# Designing a minibinder for a Sphingomonas receiver domain

The binder covers a surface where a helix bearing leucine, valine and methionine side chains lies beside a proline-containing loop, with aspartates around the edges. This surface belongs to a response regulator receiver domain-containing protein from Sphingomonas, and the sequence used here may be just one domain of it.

The target sequence is: MHILCVDDDPLVRNVTCDMLRDLGHKVSETSNGNQGLSRLRQTGDAIDVLITDIRMPGLDGLRFAQIARGDRPNLPIIFFSAYAPVESPDEFYSIRLQKPCSLGALDAAITKMASRLTPG

The starting minibinder, 89 residues long, is: SNEEKEIKELTIRIPGKTKDGKYIIPIKNKENGEKMYAFVEIIKETKDSSIVNVWRNGSDEPYEYEMVITEKLEKLLGKKVTVTVKKLN

Backbone model:
Amino acid sequence: MHILCVDDDPLVRNVTCDMLRDLGHKVSETSNGNQGLSRLRQTGDAIDVLITDIRMPGLDGLRFAQIARGDRPNLPIIFFSAYAPVESPDEFYSIRLQKPCSLGALDAAITKMASRLTPG
Amino acid sequence: SNEEKEIKELTIRIPGKTKDGKYIIPIKNKENGEKMYAFVEIIKETKDSSIVNVWRNGSDEPYEYEMVITEKLEKLLGKKVTVTVKKLN
Repeated sequence: MHILCVDDDPLVRNVTCDMLRDLGHKVSETSNGNQGLSRLRQTGDAIDVLITDIRMPGLDGLRFAQIARGDRPNLPIIFFSAYAPVESPDEFYSIRLQKPCSLGALDAAITKMASRLTPG
Repeated sequence: SNEEKEIKELTIRIPGKTKDGKYIIPIKNKENGEKMYAFVEIIKETKDSSIVNVWRNGSDEPYEYEMVITEKLEKLLGKKVTVTVKKLN
């Protein structure tokens, strides 16, 4: 799958993306929600799953996800948070994953979200 | 309780700090070799140790440890070091 990873911390983003690539996914990276929205809106090489931090300067991850959901109602979204749980606005197309995580926990979250793309 | 699970010697390499001031510590699962990482936040430093919060593998609450170390973590960035950690709570 092609995964968009949005995280404003370059070390955390690098670790996350390395783990996603180790799982065999294609990964696009941005450092903020506005760049994330611009990438999601590109029609070529579409994004299958969004992974986003919640607490980011400027456009935070919850507002970013709300806008992305408006553009793509069925886009699977993983909220990747280092802090105590915040509201998850769409449990069927969204789940929360706590930082830090193992490769297996990340794979499980992606597998669950991928099953929402092709209910079958 | 299982005292062996609460006192560990760890060999670690610390690539850097996050924007929140936590250290990223790469870890391998001893049972399956699986890559993972932890966040470590320094609460209090003393001459010979640090009290730290450690977040691992999806935990909402950190574990509190005493890390016995002779150097500040900032001086150990990029180095492979062995530290003794003792779980406090």

All structures and binding outcomes here come from computation, and none has been measured. Each variant is made from the running best and compared with it.

1. What happens with Lys35→Gln in the binder's third strand? The lysine forms a salt bridge with target Asp22 and a backbone hydrogen bond with target Leu103. Predicted affinity decreases, and the starting design remains the running best. The variant cannot be placed reliably on the target, but losing the positive charge opposite Asp22 is a plausible cause.

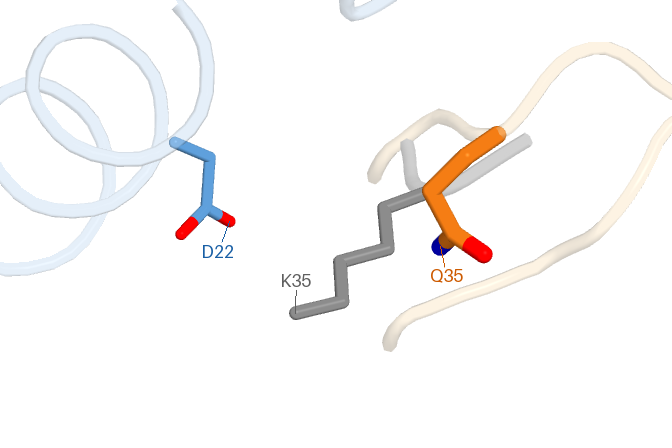
Lys35→Gln beside target Asp22, with the old side chain in gray, the new one in orange and the target in blue. These views use one predicted model apiece and draw its polar contacts as dashes; only those that persist from model to model count as bonds in the text.

2. How do Pro26→Asp and Tyr37→Met fare together? Binder Pro26 has no consistent target contact, while Tyr37 rests against target Val15, Met19 and Pro100. Predicted affinity increases, and both replacements are carried forward. Met37 keeps those partners, adds target Phe80 and forms a backbone hydrogen bond with target Cys101. Asp26 makes no lasting contact, and binder Glu34 and Asn57 lose interactions. Flexible methionine may fit this hydrophobic patch better, though the pair alone cannot assign credit.

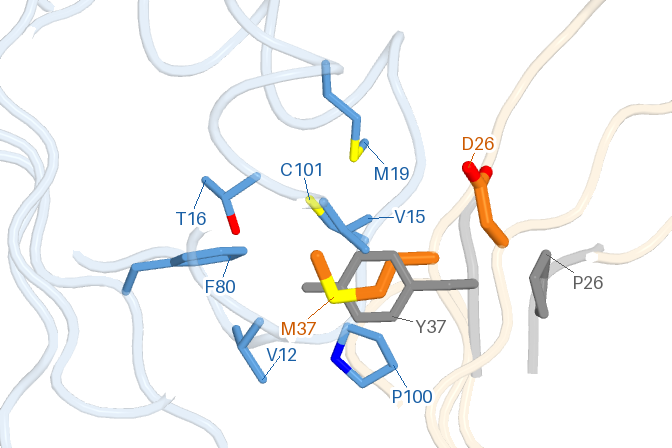
Tyr37→Met and Pro26→Asp, with target residues including Val15, Met19, Phe80 and Pro100.

3. Does Arg56→Tyr make a difference? This binder loop arginine only grazes target Pro100. Predicted affinity is about the same, so the running best keeps arginine. Tyrosine makes equally faint contact, suggesting that neither side chain contributes much to the interface.

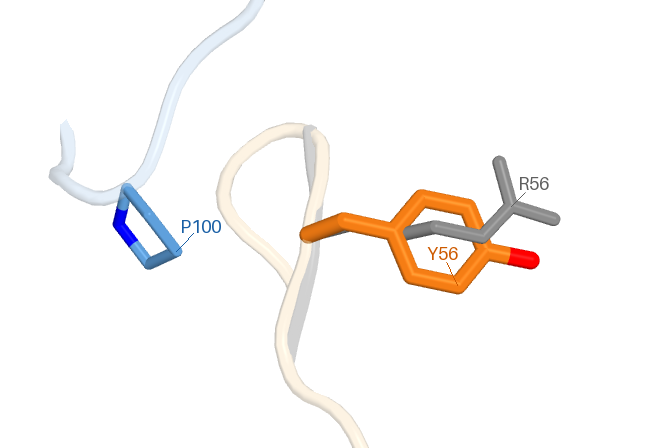
Arg56→Tyr near target Pro100.

4. What does Met37→Ile do? The binder's methionine lies against target Val15, Met19, Phe80 and Pro100, with its backbone bonded to Cys101. Predicted affinity falls sharply, and methionine stays. No dependable bound arrangement emerges. Isoleucine is also hydrophobic, but it is shorter and branches next to the backbone, so it may lack the reach and shape this patch needs.

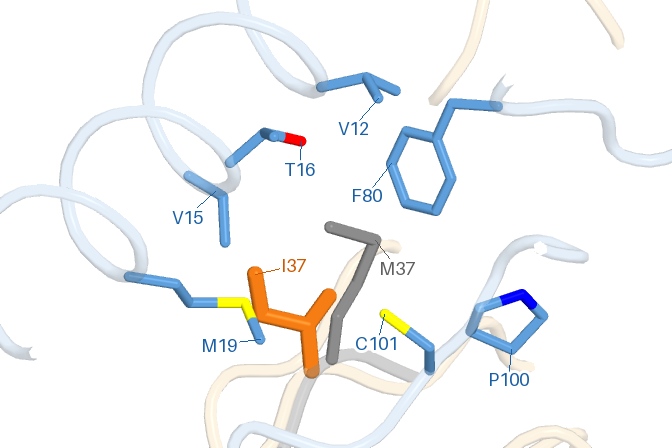
Met37→Ile among target Val15, Met19, Phe80, Pro100 and their neighbors.

5. How does the binder respond to Pro15→Leu? Its loop proline just brushes target Leu11 and Val15. The variant scores below the running best and is set aside. Leucine does pack against target Val15, and binder Glu34 gains a hydrogen bond to target Ser102, so the contacts do not explain the result. Proline's rigidity may help shape the loop.

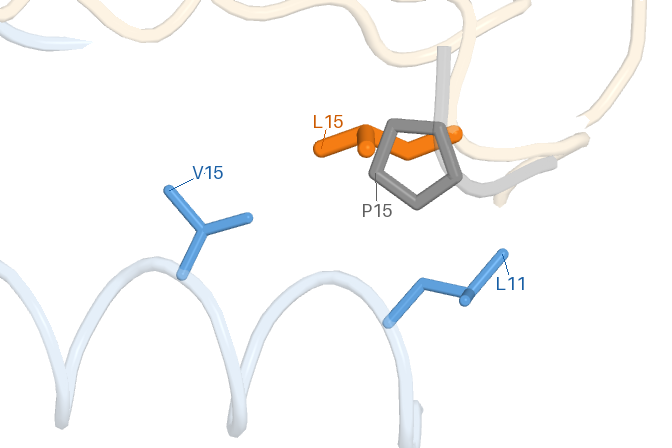
Pro15→Leu beside target Leu11 and Val15.

6. What follows from Phe39→Leu? This ring on the binder's third strand touches target Val12, Lys99 and Pro100. The variant is predicted to bind far more weakly, and phenylalanine is retained. Its position on the target is uncertain, but a smaller, nonaromatic side chain may be unable to span the helix and loop as the ring does.

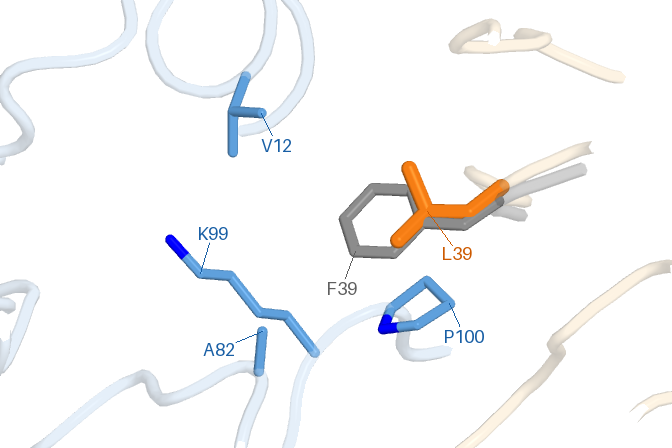
Phe39→Leu with target Val12, Ala82, Lys99 and Pro100.

7. What is the effect of Asp20→Tyr? The aspartate sits in a binder loop with no regular partner on the target. Predicted affinity rises, making this the running best. Tyrosine packs against target Ala82, Tyr83 and Lys99 and hydrogen bonds to that lysine. Elsewhere, binder Arg13, Pro15 and Asp26 gain contacts with the target helix. The likely benefit is a wider interface, built by a side chain that offers both a ring and a polar group.

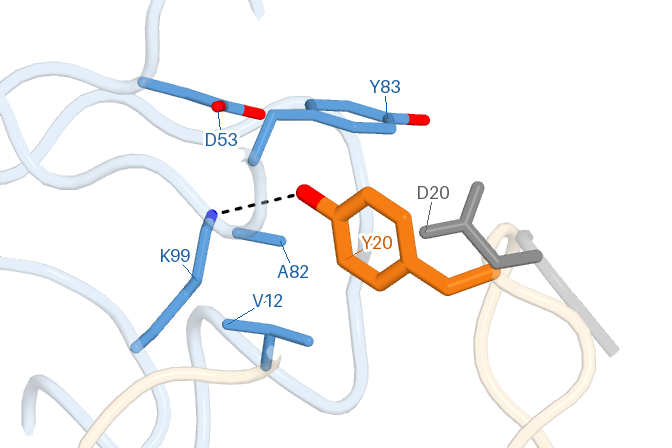
Asp20→Tyr with target residues including Ala82, Tyr83 and Lys99.

8. How does Lys35→Arg compare? The binder's lysine now lies against target Asp22 and Leu103, with a salt bridge to the first and a backbone hydrogen bond to the second. The variant is predicted to bind more tightly and becomes the running best. Arginine keeps both bonds, adds a salt bridge to target Asp18 and packs against Met19. Its broad charged tip probably suits the paired aspartates, which also fits the predicted loss with neutral glutamine.

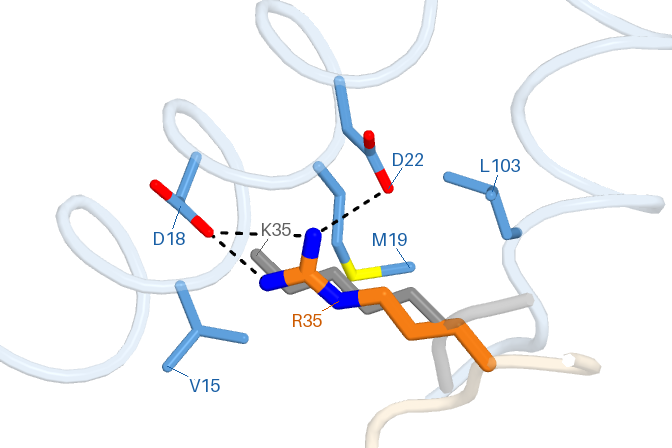
Lys35→Arg with target Val15, Asp18, Met19, Asp22 and Leu103.

9. What comes of combining Thr18→Gln and Asn57→Gln in the binder's loops? Thr18 contacts target Asp9 and Val12, while Asn57 skims target Gln98, Lys99 and Pro100. The pair is expected to hurt considerably, and neither is kept. Both glutamines make only glancing contact. Binder Lys19 also loses its packing against target Asp8 and Asp9 and its salt bridge to Asp53. A disturbed loop around Lys19 could be responsible, although the replacements are not tested separately.

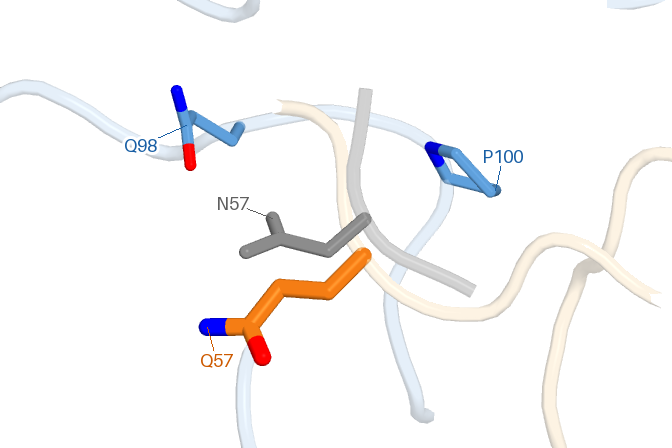
Asn57→Gln near target Gln98 and Pro100.

10. What if Met37→Tyr restores the binder's starting residue? Methionine now touches target Val15, Thr16, Met19, Phe80, Pro100 and Cys101. Predicted affinity decreases, so the running best is unchanged. Tyrosine preserves the backbone bond and much of the packing, but no longer packs against Thr16 or Cys101, and contacts shift elsewhere. This single replacement supports the idea that a slender, flexible chain fits here better than a rigid ring.

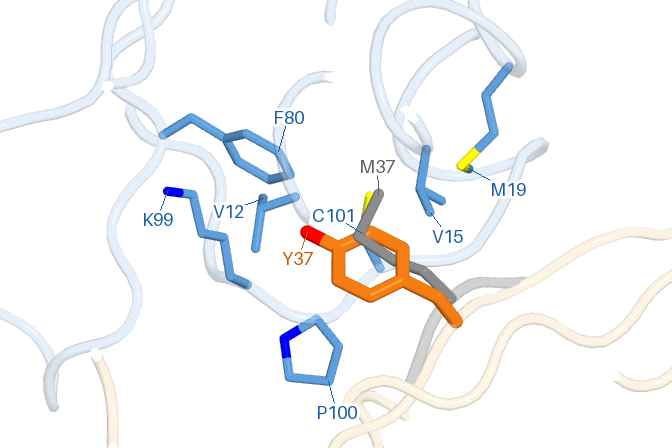
Met37→Tyr with target residues including Val15, Met19, Phe80 and Cys101.

11. Where do Met37→Gln and Phe39→Asn lead? Binder Met37 occupies the patch around target Met19 and Phe80, and Phe39 leans on target Lys99 and Pro100. The variant scores far below the running best and is dropped. Gln37 retains only target Pro100, while Asn39 has no persistent contact. Polar amides are probably poor partners for this largely nonpolar surface, though each one's share of the loss is unknown.

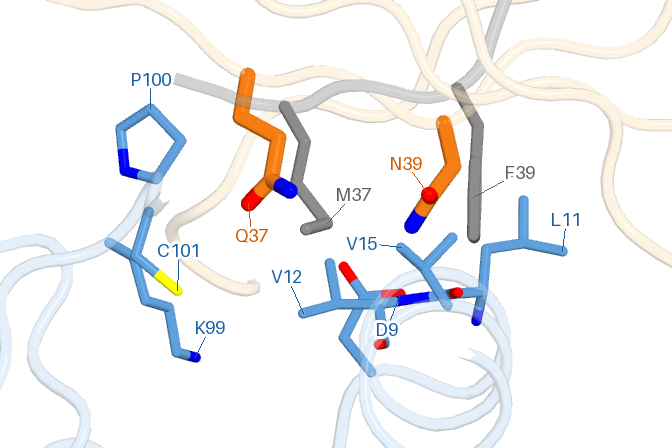
Met37→Gln and Phe39→Asn near target Val12, Val15, Lys99 and Pro100, with the old binder laid onto the new pose.

12. How do Arg13→Glu and Ile24→Arg affect the design? Binder Arg13 hydrogen bonds to target Asn14, and Ile24, on the second strand, sits against target Leu11, Val12 and Val15. Predicted affinity falls steeply, and both replacements are discarded. The modelled complex is too uncertain to show new contacts. Putting a charge against hydrophobic residues is a likely cost, but losing Arg13's hydrogen bond could also matter.

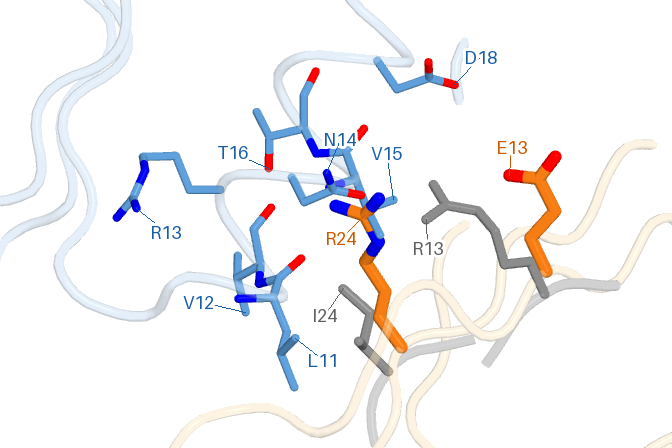
Ile24→Arg and Arg13→Glu near target Leu11, Val12, Asn14 and Val15, with the variant laid onto the earlier design's pose.

13. What about Ile24→Tyr alone? The binder's isoleucine covers target Leu11, Val12 and Val15. This variant is predicted to bind much more weakly, so isoleucine stays. Tyrosine keeps the valines but trades Leu11 for target Pro100, while binder Thr18 and Met37 lose contacts. The position seems to suit a compact hydrophobic side chain, with a long ring unsettling the surrounding fit.

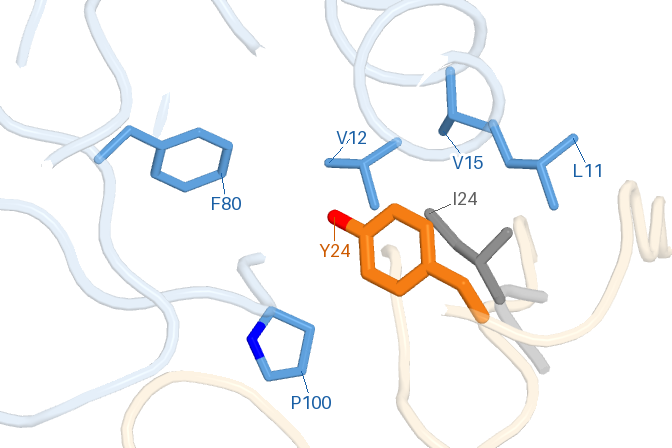
Ile24→Tyr with target Leu11, Val12, Val15, Phe80 and Pro100.

14. What do Asp26→Glu and Arg56→Ile do together? Binder Asp26 touches target Val15 and lies near the similarly charged Asp18, while Arg56 brushes target Pro100 and Cys101. Predicted affinity decreases greatly, and the pair is not kept. Glu26 has the same neighbors as before, and Ile56 has no regular contact. Binder Pro15 loses target Leu11 as binder Leu88 gains Pro100. These modest shifts do not explain so large a loss.

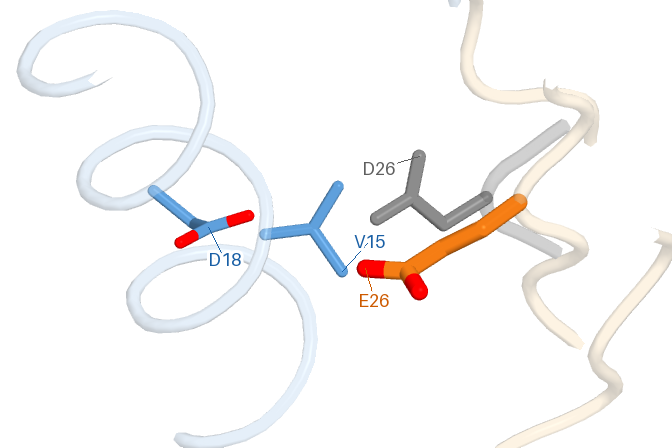
Asp26→Glu beside target Val15 and Asp18.

15. Does Asp60→Asn alter the prediction? This binder loop aspartate rests against target Tyr83. Predicted affinity is essentially unchanged, and aspartate remains. Asparagine makes no sustained contact, but others appear, including a salt bridge from binder Lys28 to target Asp22. The gains and losses may roughly cancel.

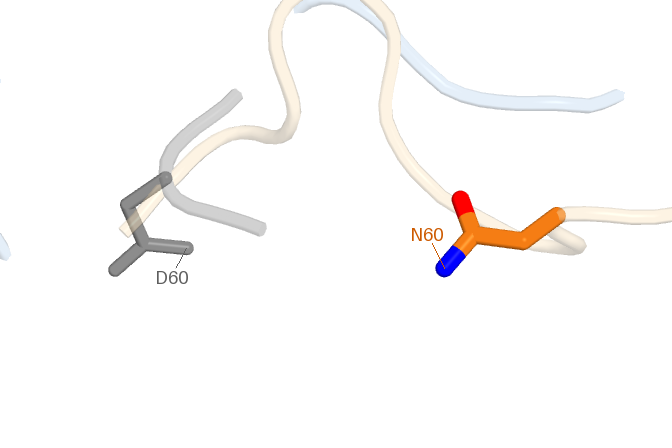
Asp60→Asn, with the old binder laid onto the new pose and no target residue close enough to draw.

16. How does the pairing of Lys17→Leu and Ala38→Lys turn out? Binder Lys17 lightly touches target Leu11, as binder Ala38 does target Pro100. The variant scores far below the running best and is left behind. It has no reliable placement, so contacts offer no explanation. A long charged residue between binder Met37 and Phe39 might disturb their strand, or the leucine might alter its loop.

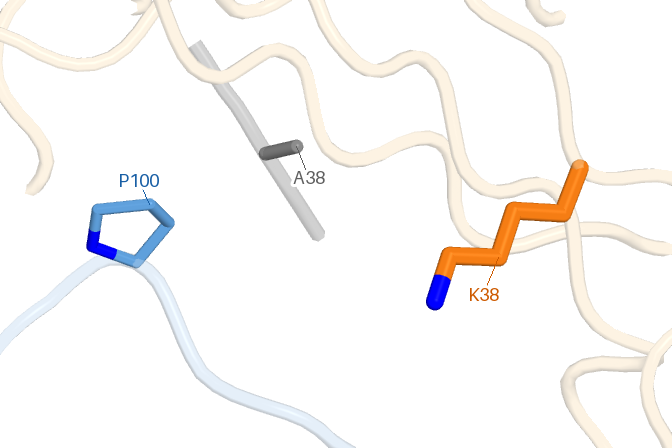
Ala38→Lys near target Pro100, with the variant laid onto the earlier design's pose.

17. What results from Phe39→Trp with Thr70→Asp? Binder Phe39 contacts target Lys99 and Pro100, while the loop residue Thr70 has no consistent target partner. The pair is expected to help, and both enter the running best. Trp39 holds the ring's contacts and also reaches target Val12, whereas Asp70 stays unengaged. Binder Gly58 and Ser59 gain hydrogen bonds to the target backbone. A larger ring bridging helix and loop would fit the predicted loss with leucine, though a contribution from Asp70 cannot be excluded.

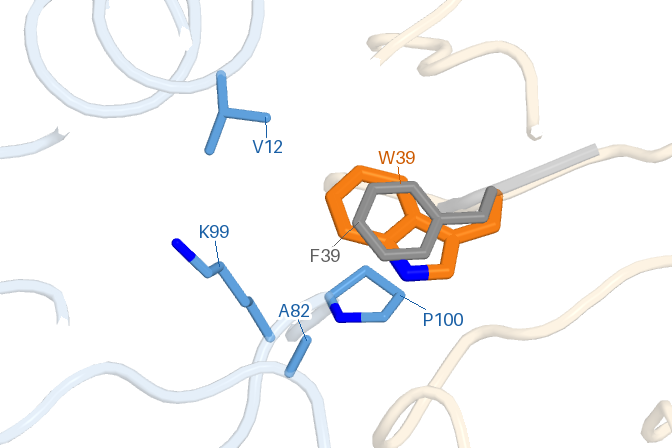
Phe39→Trp with target Val12, Ala82, Lys99 and Pro100.

Variant 17 is the best design overall and is predicted to bind far more tightly than the start. It carries Asp20→Tyr, Pro26→Asp, Lys35→Arg, Tyr37→Met, Phe39→Trp and Thr70→Asp.

Its sequence is: SNEEKEIKELTIRIPGKTKYGKYIIDIKNKENGERMMAWVEIIKETKDSSIVNVWRNGSDEPYEYEMVIDEKLEKLLGKKVTVTVKKLN

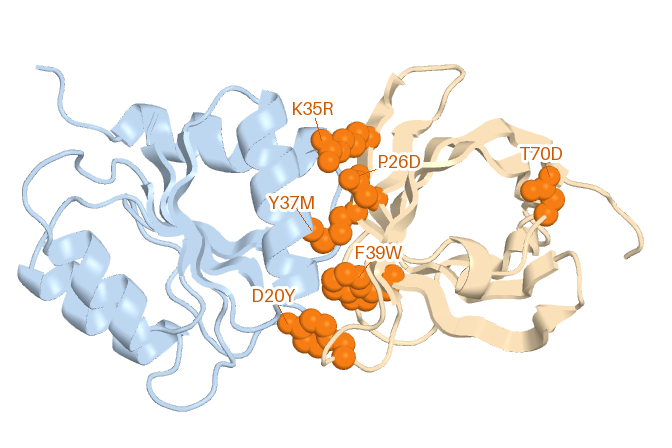
The whole final complex, with the target in pale blue, the binder in pale orange and side chains that differ from the start as orange spheres.

Against this target, the predictions favor a binder with carefully shaped hydrophobic side chains at its center. They prefer flexible methionine at binder position 37, reaching target Val15, Met19 and Phe80, and compact isoleucine at 24, against target Leu11, Val12 and Val15. At 39 they favor a large aromatic ring over target Lys99 and Pro100. Backbone hydrogen bonds to target Pro100, Cys101 and Leu103 accompany this packing.

Around the edge, the predictions favor arginine at binder position 35, facing target Asp18 and Asp22, and tyrosine at 20, beside target Ala82 and Lys99. They also support keeping binder Pro15 and, less directly, the loop that presents Lys19 to target Asp8 and Asp53. They argue against removing the positive charge at 35, putting a branched chain or ring at 37, shrinking 39 or enlarging 24. Polar or charged side chains in the hydrophobic center also look unfavorable, although that evidence comes from paired replacements.